Client: This site poses a mixed chemical problem: acidic side chains crowd around an exposed aromatic ring, so a binder has to answer negative charge and cover a greasy patch at once. The target is cerato-platanin from Trametes, and the starting binder is a 76-residue miniprotein.

Target sequence: MKLGARFLSTITLFLPAALAVRVSYDELYDNASQDLEALTCADGPNGLETLGYTTLGSLPSFPNVAGAAAVTSFNSPNCGTCWQLTYNGKSINVLAVDHAGDGFVLSLEALDTLTNGQGYTLDVIDAEVQQVQRSQCGL
Starting binder: DEEEEEKMKEELKMMYEMRKERLKKLAEEVEKTGSEEIRELFEERKERFKKLAEAYEKYRETGEFDAEEFHNEFVR

The predicted pose of the binder on its target:
Amino acid sequence: MKLGARFLSTITLFLPAALAVRVSYDELYDNASQDLEALTCADGPNGLETLGYTTLGSLPSFPNVAGAAAVTSFNSPNCGTCWQLTYNGKSINVLAVDHAGDGFVLSLEALDTLTNGQGYTLDVIDAEVQQVQRSQCGL
Amino acid sequence: DEEEEEKMKEELKMMYEMRKERLKKLAEEVEKTGSEEIRELFEERKERFKKLAEAYEKYRETGEFDAEEFHNEFVR
């Protein structure tokens, strides 16, 4: 009796490894009038002011902005990078504008969007993260 | 460490020069437009620039550089 390969065929789905990071909020990032000069990513050749922006509200992705741990210092090459965060099957894109000690620190409004209005209640979440093209944050 | 400190000194100089020039241009824009919004931005930036200028002038005059202070006050 042949073991039929047809009945033992398995479709192996390649699933990319997901990176998970901590995501929190700071209402500093909800302030449209917040001067970029007070944030890590204002100055230098990689800085957002070199692209002509002045305040958080001038950024095309506002209020979807964040401090990011990938922004390690002044003139980080990760200034102005775009990051897709996914939580419970919902995704948003956030622009890196500042340093954070760990993961991402979003505007409260951005965290609410990601969590269906639960940002304040949840306070901190774990989300999947993927870097995407800057154009997906409007740059 | 010594390599990191030299990088911070160059960053202080770059930050000082860039902010000085932007502040000058902002002052010109205030004069040209008379905009209250632009004037308020200018005054806020001027106050932050005073602290940066003090740190830079101290470094220029004495050669002394406090890397921990620079990191904590000007590199967020």

Consultant: The target's acids here include Asp35, Glu37, Asp43, Glu49 and Asp98, and the ring is its Phe74. The starting binder sets Arg19 and Arg22 on helix 1, Arg45 and Arg48 on helix 2, and Arg76 at the chain end against the acids, while its Glu11, Met14 and Met15 lie against Phe74. Nothing here comes from a laboratory: the structures are modelled, and each effect is judged from how a structure prediction model rates the interface.

Client: Take the starting binder as the baseline. Is there any predicted binding penalty from Met15 to Glu with Arg76 to Lys?

Consultant: Yes, a penalty is predicted, so the baseline stays. Met15, on helix 1, rests on the target's Phe74, and Arg76 forms a salt bridge with Asp98 and lies against Leu39. The model finds no clear placement for either replacement. A charged Glu probably suits an aromatic ring less well than Met does, but the two changes aren't separated.

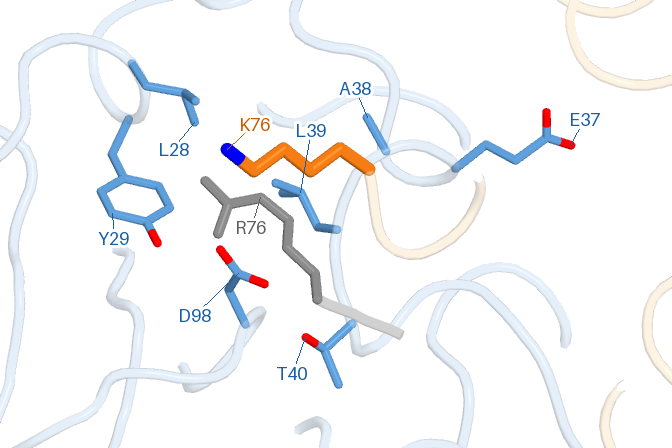
Close-up of Arg76 to Lys, laid onto the earlier design's pose, with the old side chain gray, the new one orange and target residues including Leu39 and Asp98 blue. Only one of the repeated predictions is pictured each time, with dashes for its possible hydrogen bonds; the text follows the consensus of the predictions, so the two can differ.

Client: Gain, loss or no change from Arg19 to Gln with Leu41 to His?

Consultant: A predicted loss; the baseline is kept. Arg19 has salt bridges with the target's Glu37 and Asp43 and a hydrogen bond to the backbone of Glu37. Leu41, on helix 2, only skims Asp35. The mutant's contacts can't be read with confidence. Gln carries no charge, so lost salt bridges are a likely cause, though His41 may contribute.

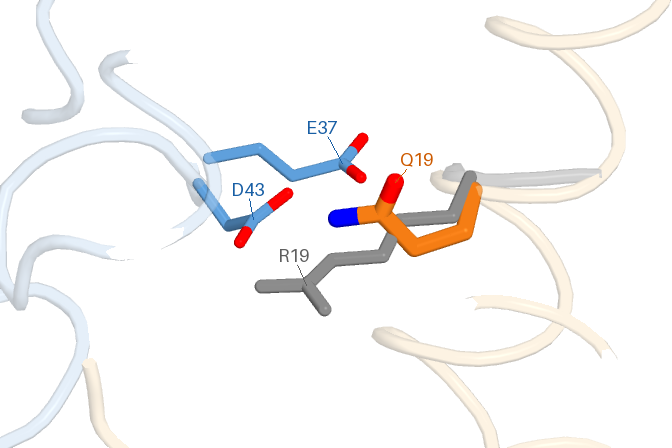
Close-up of Arg19 to Gln, laid onto the earlier design's pose, with the target's Glu37 and Asp43.

Client: Is predicted binding enhanced in the mutant with Glu11 to Asp and Val75 to Leu?

Consultant: Yes, enhanced, and this mutant becomes the baseline. Asp11 stays against the target's Phe74, just as Glu11 did. On helix 3, Val75 has no lasting contact, whereas Leu75 reaches Phe74. The larger nonpolar side chain plausibly helps cover the ring, but the changes were made together, so the credit is shared.

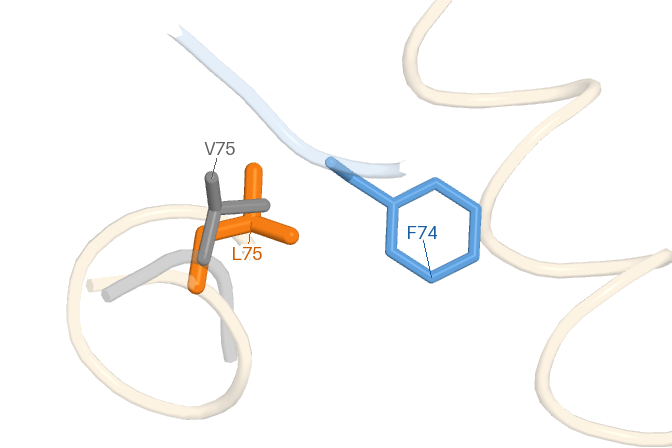
Close-up of Val75 to Leu, with the target's Phe74.

Client: What do Glu47 to Lys and Arg60 to Gln do to the predicted interaction?

Consultant: Nothing notable; it holds at about the same level, and the baseline stays. Both positions are on helix 2, and neither touches the target before or after the changes. With no contact made or broken there, a flat result is unsurprising.

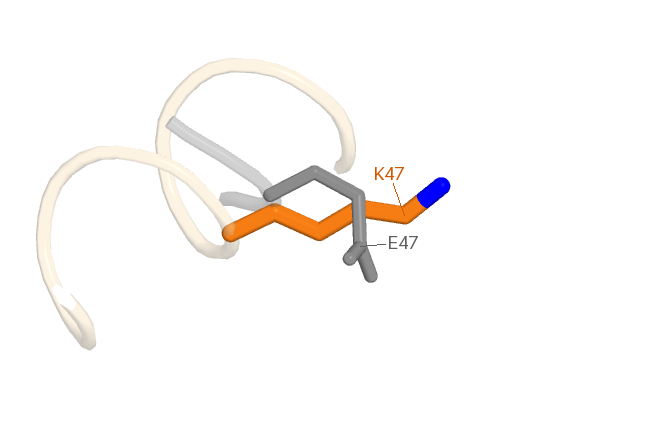
Close-up of Glu47 to Lys, with no target residue close enough to be drawn.

Client: Does the pair Arg22 to Tyr and Leu75 to Met favour predicted binding or disfavour it?

Consultant: It disfavours it, and the baseline is retained. Arg22, on helix 1, pairs its charge with the target's Glu49, and Leu75 covers Phe74. The model commits to no position for Tyr22 or Met75. Tyr can't replace the positive charge beside Glu49, which may explain part of the loss; the share due to Met75 is unknown.

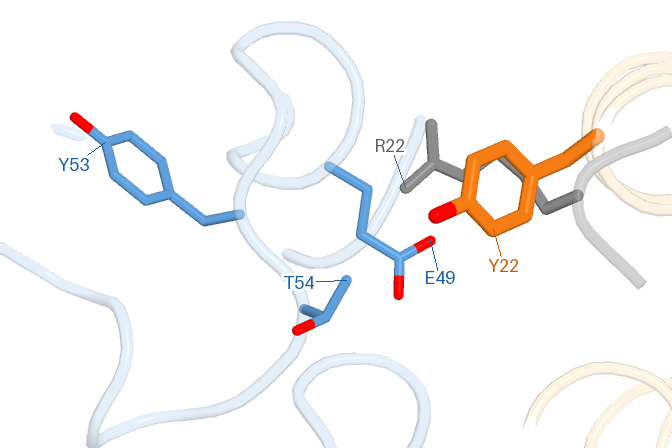
Close-up of Arg22 to Tyr, with the target's Glu49, Tyr53 and Thr54.

Client: Weaker or stronger, by prediction: the binder with Arg45 to Asn and Arg76 to Ala?

Consultant: Much weaker, so the baseline stands. Arg45 forms salt bridges with the target's Asp35 and Glu49 and rests on Glu37; Arg76 pairs with Asp98 and touches Leu39. Both replacements are uncharged, and neither gets a reliable placement. Losing two positive charges from an acidic site probably accounts for much of the drop, without showing which matters more.

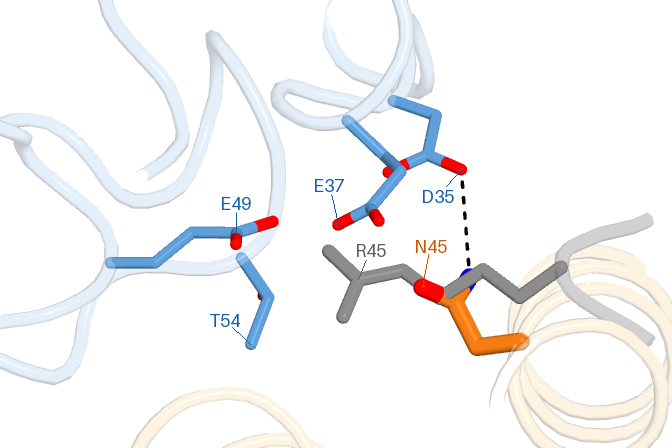
Close-up of Arg45 to Asn, with the target's Asp35, Glu37, Glu49 and Thr54.

Client: Any predicted penalty from Arg22 to Lys together with the binder's own Glu37 to Asp?

Consultant: None, and no bonus either; the baseline is unchanged. Lys22 forms salt bridges with the target's Glu37, Asp43 and Glu49, where Arg22 reached only Glu49. The binder's residue 37 touches nothing in either form. Elsewhere, the binder's Lys7 gains hydrogen bonds to Ser73 and to the backbone of Phe74, and Arg48 settles on Ala38, but Arg19 loses its salt bridge and hydrogen bond to the target's Glu37. The gains and losses may simply offset each other.

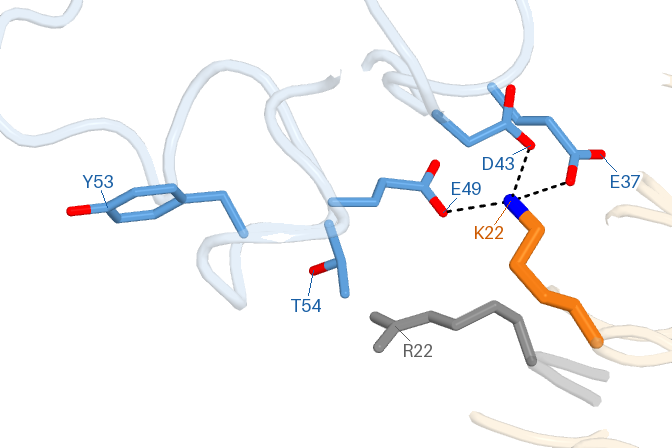
Close-up of Arg22 to Lys, with target residues including Glu37, Asp43 and Glu49.

Client: Gain, loss or no change from Met14 to Glu alone?

Consultant: A predicted loss, this time from a single change, and the baseline stays. Met14, on helix 1, lies against the target's Pro45 and Phe74. Glu14 has no dependable placement. On this baseline, giving up a nonpolar side chain beside two nonpolar residues is the likely cost.

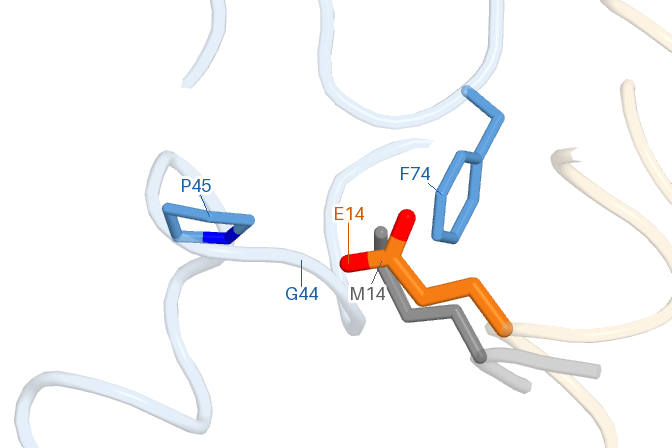
Close-up of Met14 to Glu, with the target's Gly44, Pro45 and Phe74.

Client: Is predicted binding enhanced by Arg19 to Ala with Arg48 to Gly?

Consultant: No, it is greatly diminished, and the baseline remains. Arg19 pairs with the target's Glu37 and Asp43; Arg48, on helix 2, pairs with Asp35 and Glu37. The mutant's interface is too uncertain to read. Ala and Gly offer neither charge nor length, so lost salt bridges probably explain the large drop, with the blame undivided.

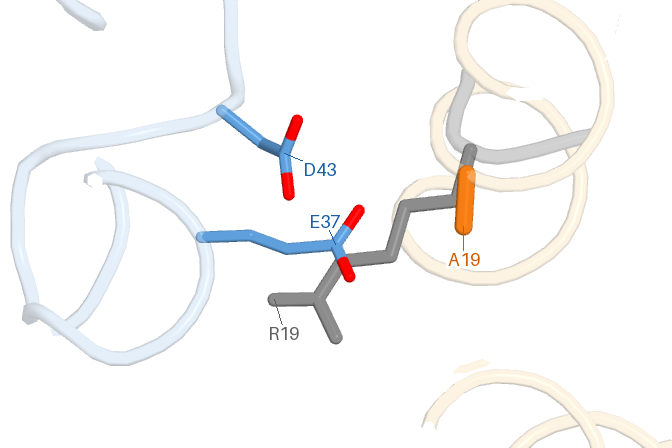
Close-up of Arg19 to Ala, laid onto the earlier design's pose, with the target's Glu37 and Asp43.

Client: What do Arg48 to Leu and Arg76 to Gln do to the predicted interaction?

Consultant: They loosen it severely, so the baseline is kept. Arg48 bridges to the target's Asp35 and Glu37, and Arg76 to Asp98. Neither new side chain can be placed with assurance. Leu is nonpolar and Gln is neutral, so neither can answer an acid with positive charge. That probably hurts, but the pair can't be split.

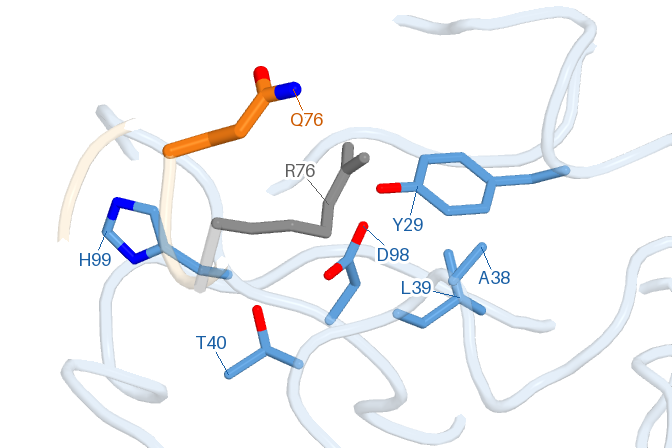
Close-up of Arg76 to Gln, with target residues including Leu39, Asp98 and His99.

Client: Does Arg45 to Lys with Arg76 to Phe favour predicted binding or disfavour it?

Consultant: It disfavours it, and the baseline stays. Arg45 pairs with the target's Asp35 and Glu49, and Arg76 with Asp98. The model is unsure where Lys45 and Phe76 go. Lys keeps the positive charge while Phe drops it, so the loss at Asp98 is a reasonable suspect, not a proven one.

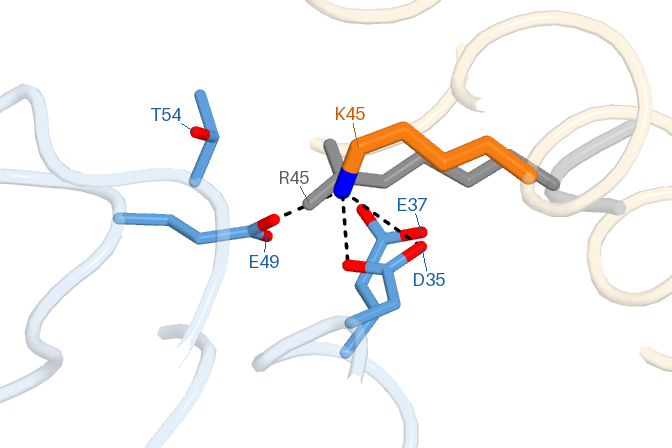
Close-up of Arg45 to Lys, with the target's Asp35, Glu37, Glu49 and Thr54.

Client: Weaker or stronger, by prediction, with Arg19 to His and Arg45 to Lys?

Consultant: Far weaker; the baseline holds. Arg19 has its salt bridges with the target's Glu37 and Asp43, and Arg45 with Asp35 and Glu49. Again the new contacts are unresolved. His is mostly uncharged at neutral pH, so it probably answers those acids poorly, though Lys45 may share the blame.

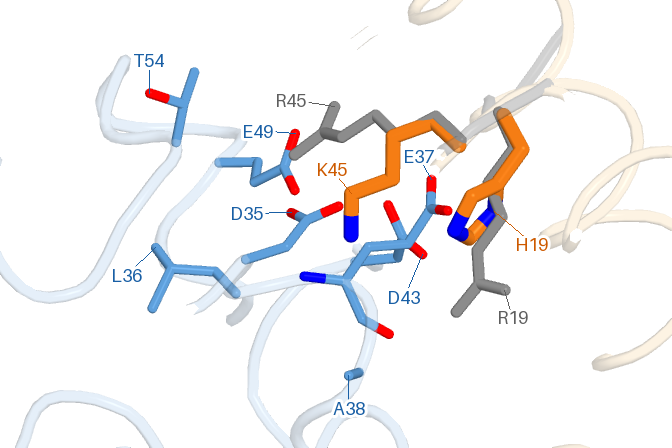
Close-up of Arg19 to His and Arg45 to Lys, laid onto the earlier design's pose, with target residues including Asp35, Glu37, Asp43 and Glu49.

Client: Any predicted penalty from Leu41 to Met with Glu57 to Phe?

Consultant: None; it's a bonus, and this mutant becomes the baseline. Both residues are on helix 2. Leu41 rests on the target's Asp35, while Met41 lies against Thr54 instead. Residue 57 touches nothing before or after, and Arg76 gives up its contact with Leu39. These contacts don't really explain the gain, and neither change can claim it alone.

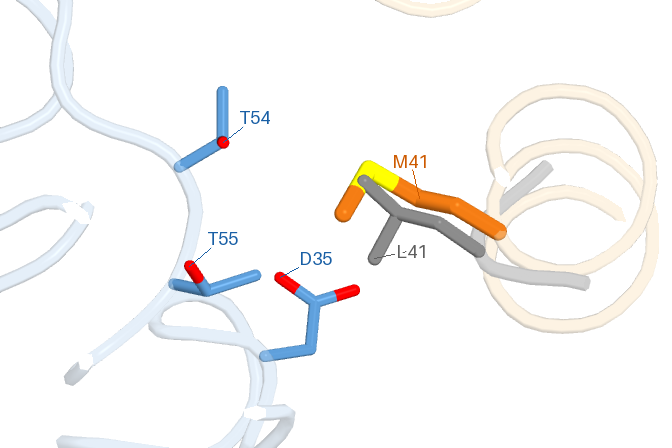
Close-up of Leu41 to Met, with the target's Asp35, Thr54 and Thr55.

Client: Gain, loss or no change from Arg19 to Glu alone?

Consultant: A large predicted loss, and the baseline stays. Arg19 pairs with the target's Glu37 and Asp43 and hydrogen-bonds to the backbone of Glu37. Glu19 has no trustworthy placement. Reversing the charge beside two acids should turn attraction into repulsion, and here no second change clouds the result.

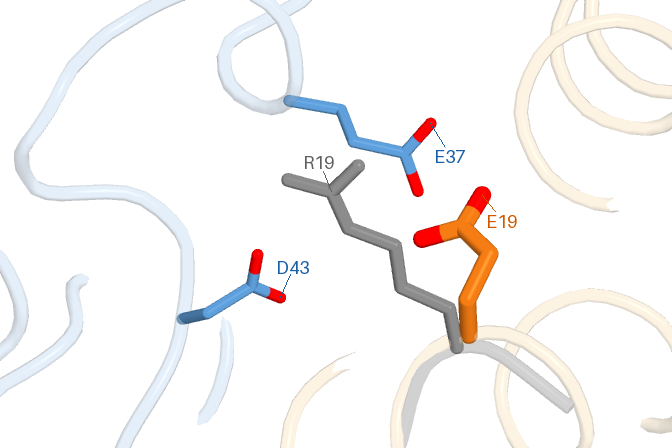
Close-up of Arg19 to Glu, laid onto the earlier design's pose, with the target's Glu37 and Asp43.

Client: Is predicted binding enhanced by Met18 to Leu with Arg22 to Lys?

Consultant: Yes, enhanced, and the mutant is carried forward as the baseline. Both positions are on helix 1. Met18 rests on the target's Gly44; Leu18 just grazes Asp43, Gly44 and Phe74. Lys22 keeps the salt bridges with Asp43 and Glu49. Lys7 gains a hydrogen bond to Ser73 and Arg48 a contact with Ala38, while Met14 leaves Pro45 and Arg19 no longer lies against Asp43. Lys evidently can supply the charge needed at 22, but the gain belongs to the pair.

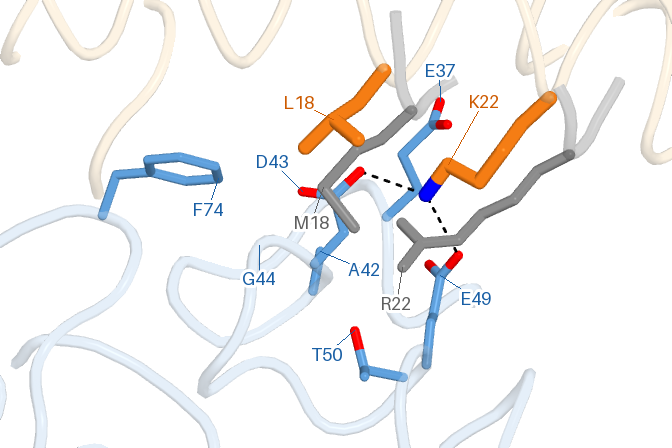
Close-up of Met18 to Leu and Arg22 to Lys, with target residues including Asp43, Gly44, Glu49 and Phe74.

Client: What do Arg48 to Lys and Arg76 to Lys do to the predicted interaction?

Consultant: They loosen it drastically, so the baseline stays. Arg48 bridges to the target's Asp35 and Glu37 and rests on Ala38; Lys48 only brushes Ala38. Arg76 bridges to Asp26 and Asp98; Lys76 only brushes His99. The charge is kept yet the salt bridges vanish, perhaps because Arg's larger charged group offers more hydrogen bonding. The two positions aren't tested apart.

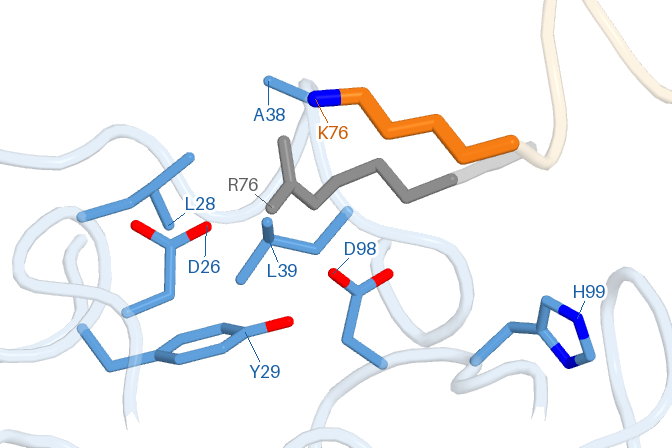
Close-up of Arg76 to Lys, with target residues including Asp26, Asp98 and His99.

Client: Does the mutant with Asp1 to Ser, Met14 to Glu and Phe70 to Tyr favour predicted binding or disfavour it?

Consultant: It favours it, and becomes the baseline. Residues 1 and 70 touch nothing before or after. Glu14 still lies against the target's Phe74, as Met14 did. Leu18 now rests on Asp43 and Arg48 on Asp35, but Lys7 loses its hydrogen bonds to Ser73 and Phe74, Arg45 loses its salt bridge with Glu37, and the binder's Glu44 sits near Asp35, like charge to like.

Client: Yet Met14 to Glu alone was a loss.

Consultant: On an older baseline, where Met14 also covered Pro45. That contact had already gone, so there may be less to lose now. The mixed contacts don't explain the gain, and no single change earns it.

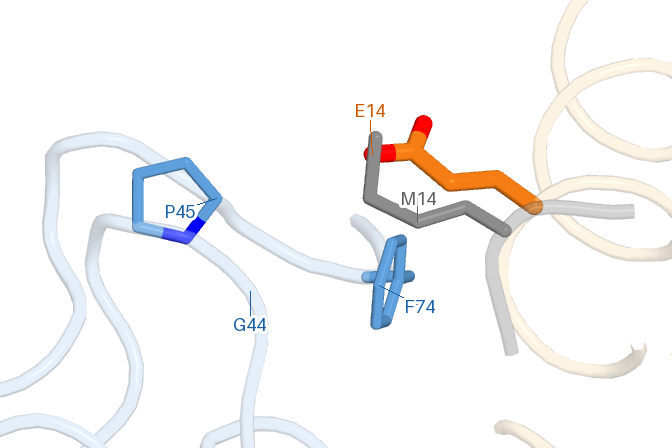
Close-up of Met14 to Glu, with the target's Gly44, Pro45 and Phe74.

Client: Weaker or stronger, by prediction, with Glu14 to Leu and Arg19 to Met?

Consultant: Far weaker; the baseline is kept. Glu14 rests on the target's Phe74, while Arg19 lies against Glu37 and bridges to Asp43. The replacements have no settled positions. Met can't supply Arg19's positive charge, which is the likelier source of harm, but Leu14 isn't cleared.

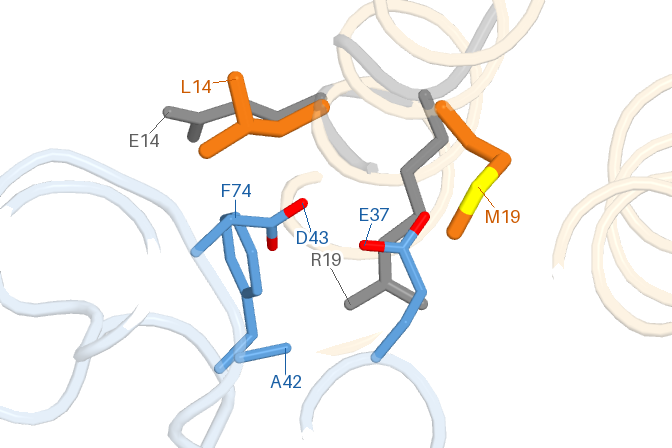
Close-up of Glu14 to Leu and Arg19 to Met, laid onto the earlier design's pose, with the target's Glu37, Ala42, Asp43 and Phe74.

Client: Any predicted penalty from Glu40 to Lys alone?

Consultant: None; it's a bonus, and the mutant becomes the baseline. Residue 40, on helix 2, touches nothing in either form. Elsewhere, Arg45 and Arg48 each gain a salt bridge with the target's Glu37, and Arg48 moves its packing from Asp35 to Glu37. The change earns the credit, but how it acts from a distance is unclear. Swapping a negative charge for a positive one may suit an acidic target.

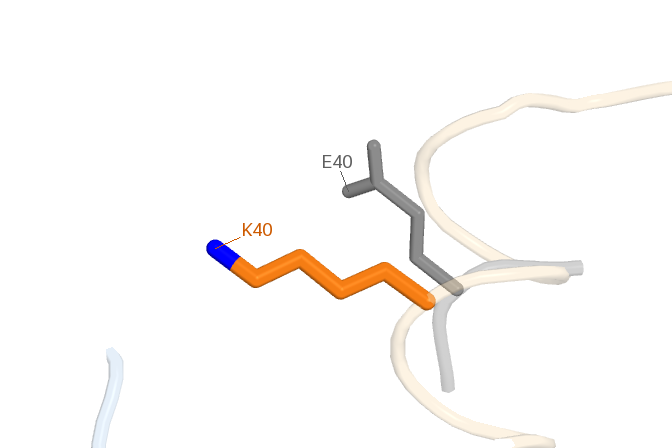
Close-up of Glu40 to Lys, with no target residue close enough to be drawn.

Client: Which design comes out best overall?

Consultant: That last mutant, predicted to be far better than the starting binder, with a confidently modelled interface. Whether it really binds is unknown.

Final design: SEEEEEKMKEDLKEMYELRKEKLKKLAEEVEKTGSEEIRKMFEERKERFKKLAEAYFKYRETGEFDAEEYHNEFLR

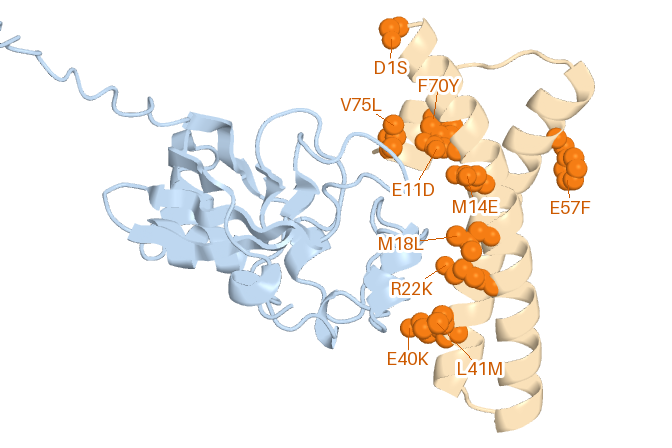
The whole final complex, with the target pale blue, the binder pale orange and the side chains that differ from the start shown as orange spheres.

Client: So what does this target want from a binder?

Consultant: The predictions favor positive charge set against its acids. Arg19 answers Asp43, and it is the clearest case: Glu there fails badly on its own, and Gln, Ala, His and Met all fail in company. Arg45 answers Asp35, Glu37 and Glu49; Arg48 answers Asp35 and Glu37; Arg76 answers Asp26 and Asp98. At these three, every replacement tried loses, Lys included, though always alongside another change. Position 22 is more forgiving: Lys serves there, reaching Glu37, Asp43 and Glu49, while Tyr is in a losing pair.

Client: And around Phe74?

Consultant: The predictions favor keeping Met15 against the ring, since its one replacement, Glu, is in a losing pair. Leu at 18 and 75 arrives in winning pairs; in the final model Leu18 rests on Asp43 and Leu75 on Ser73. Asp11 also lies against Phe74, so the patch tolerates some acid. Position 14 stays unsettled, because Glu loses alone on one baseline and wins in company on another.

Client: What should be avoided?

Consultant: Above all, negative or neutral side chains where an Arg faces the target's acids, and the assumption that Lys can always stand in for Arg. Positions without contacts deserve attention too: Lys40 helps on its own, whereas Lys47 with Gln60 changes little, so extra positive charge isn't a guaranteed gain.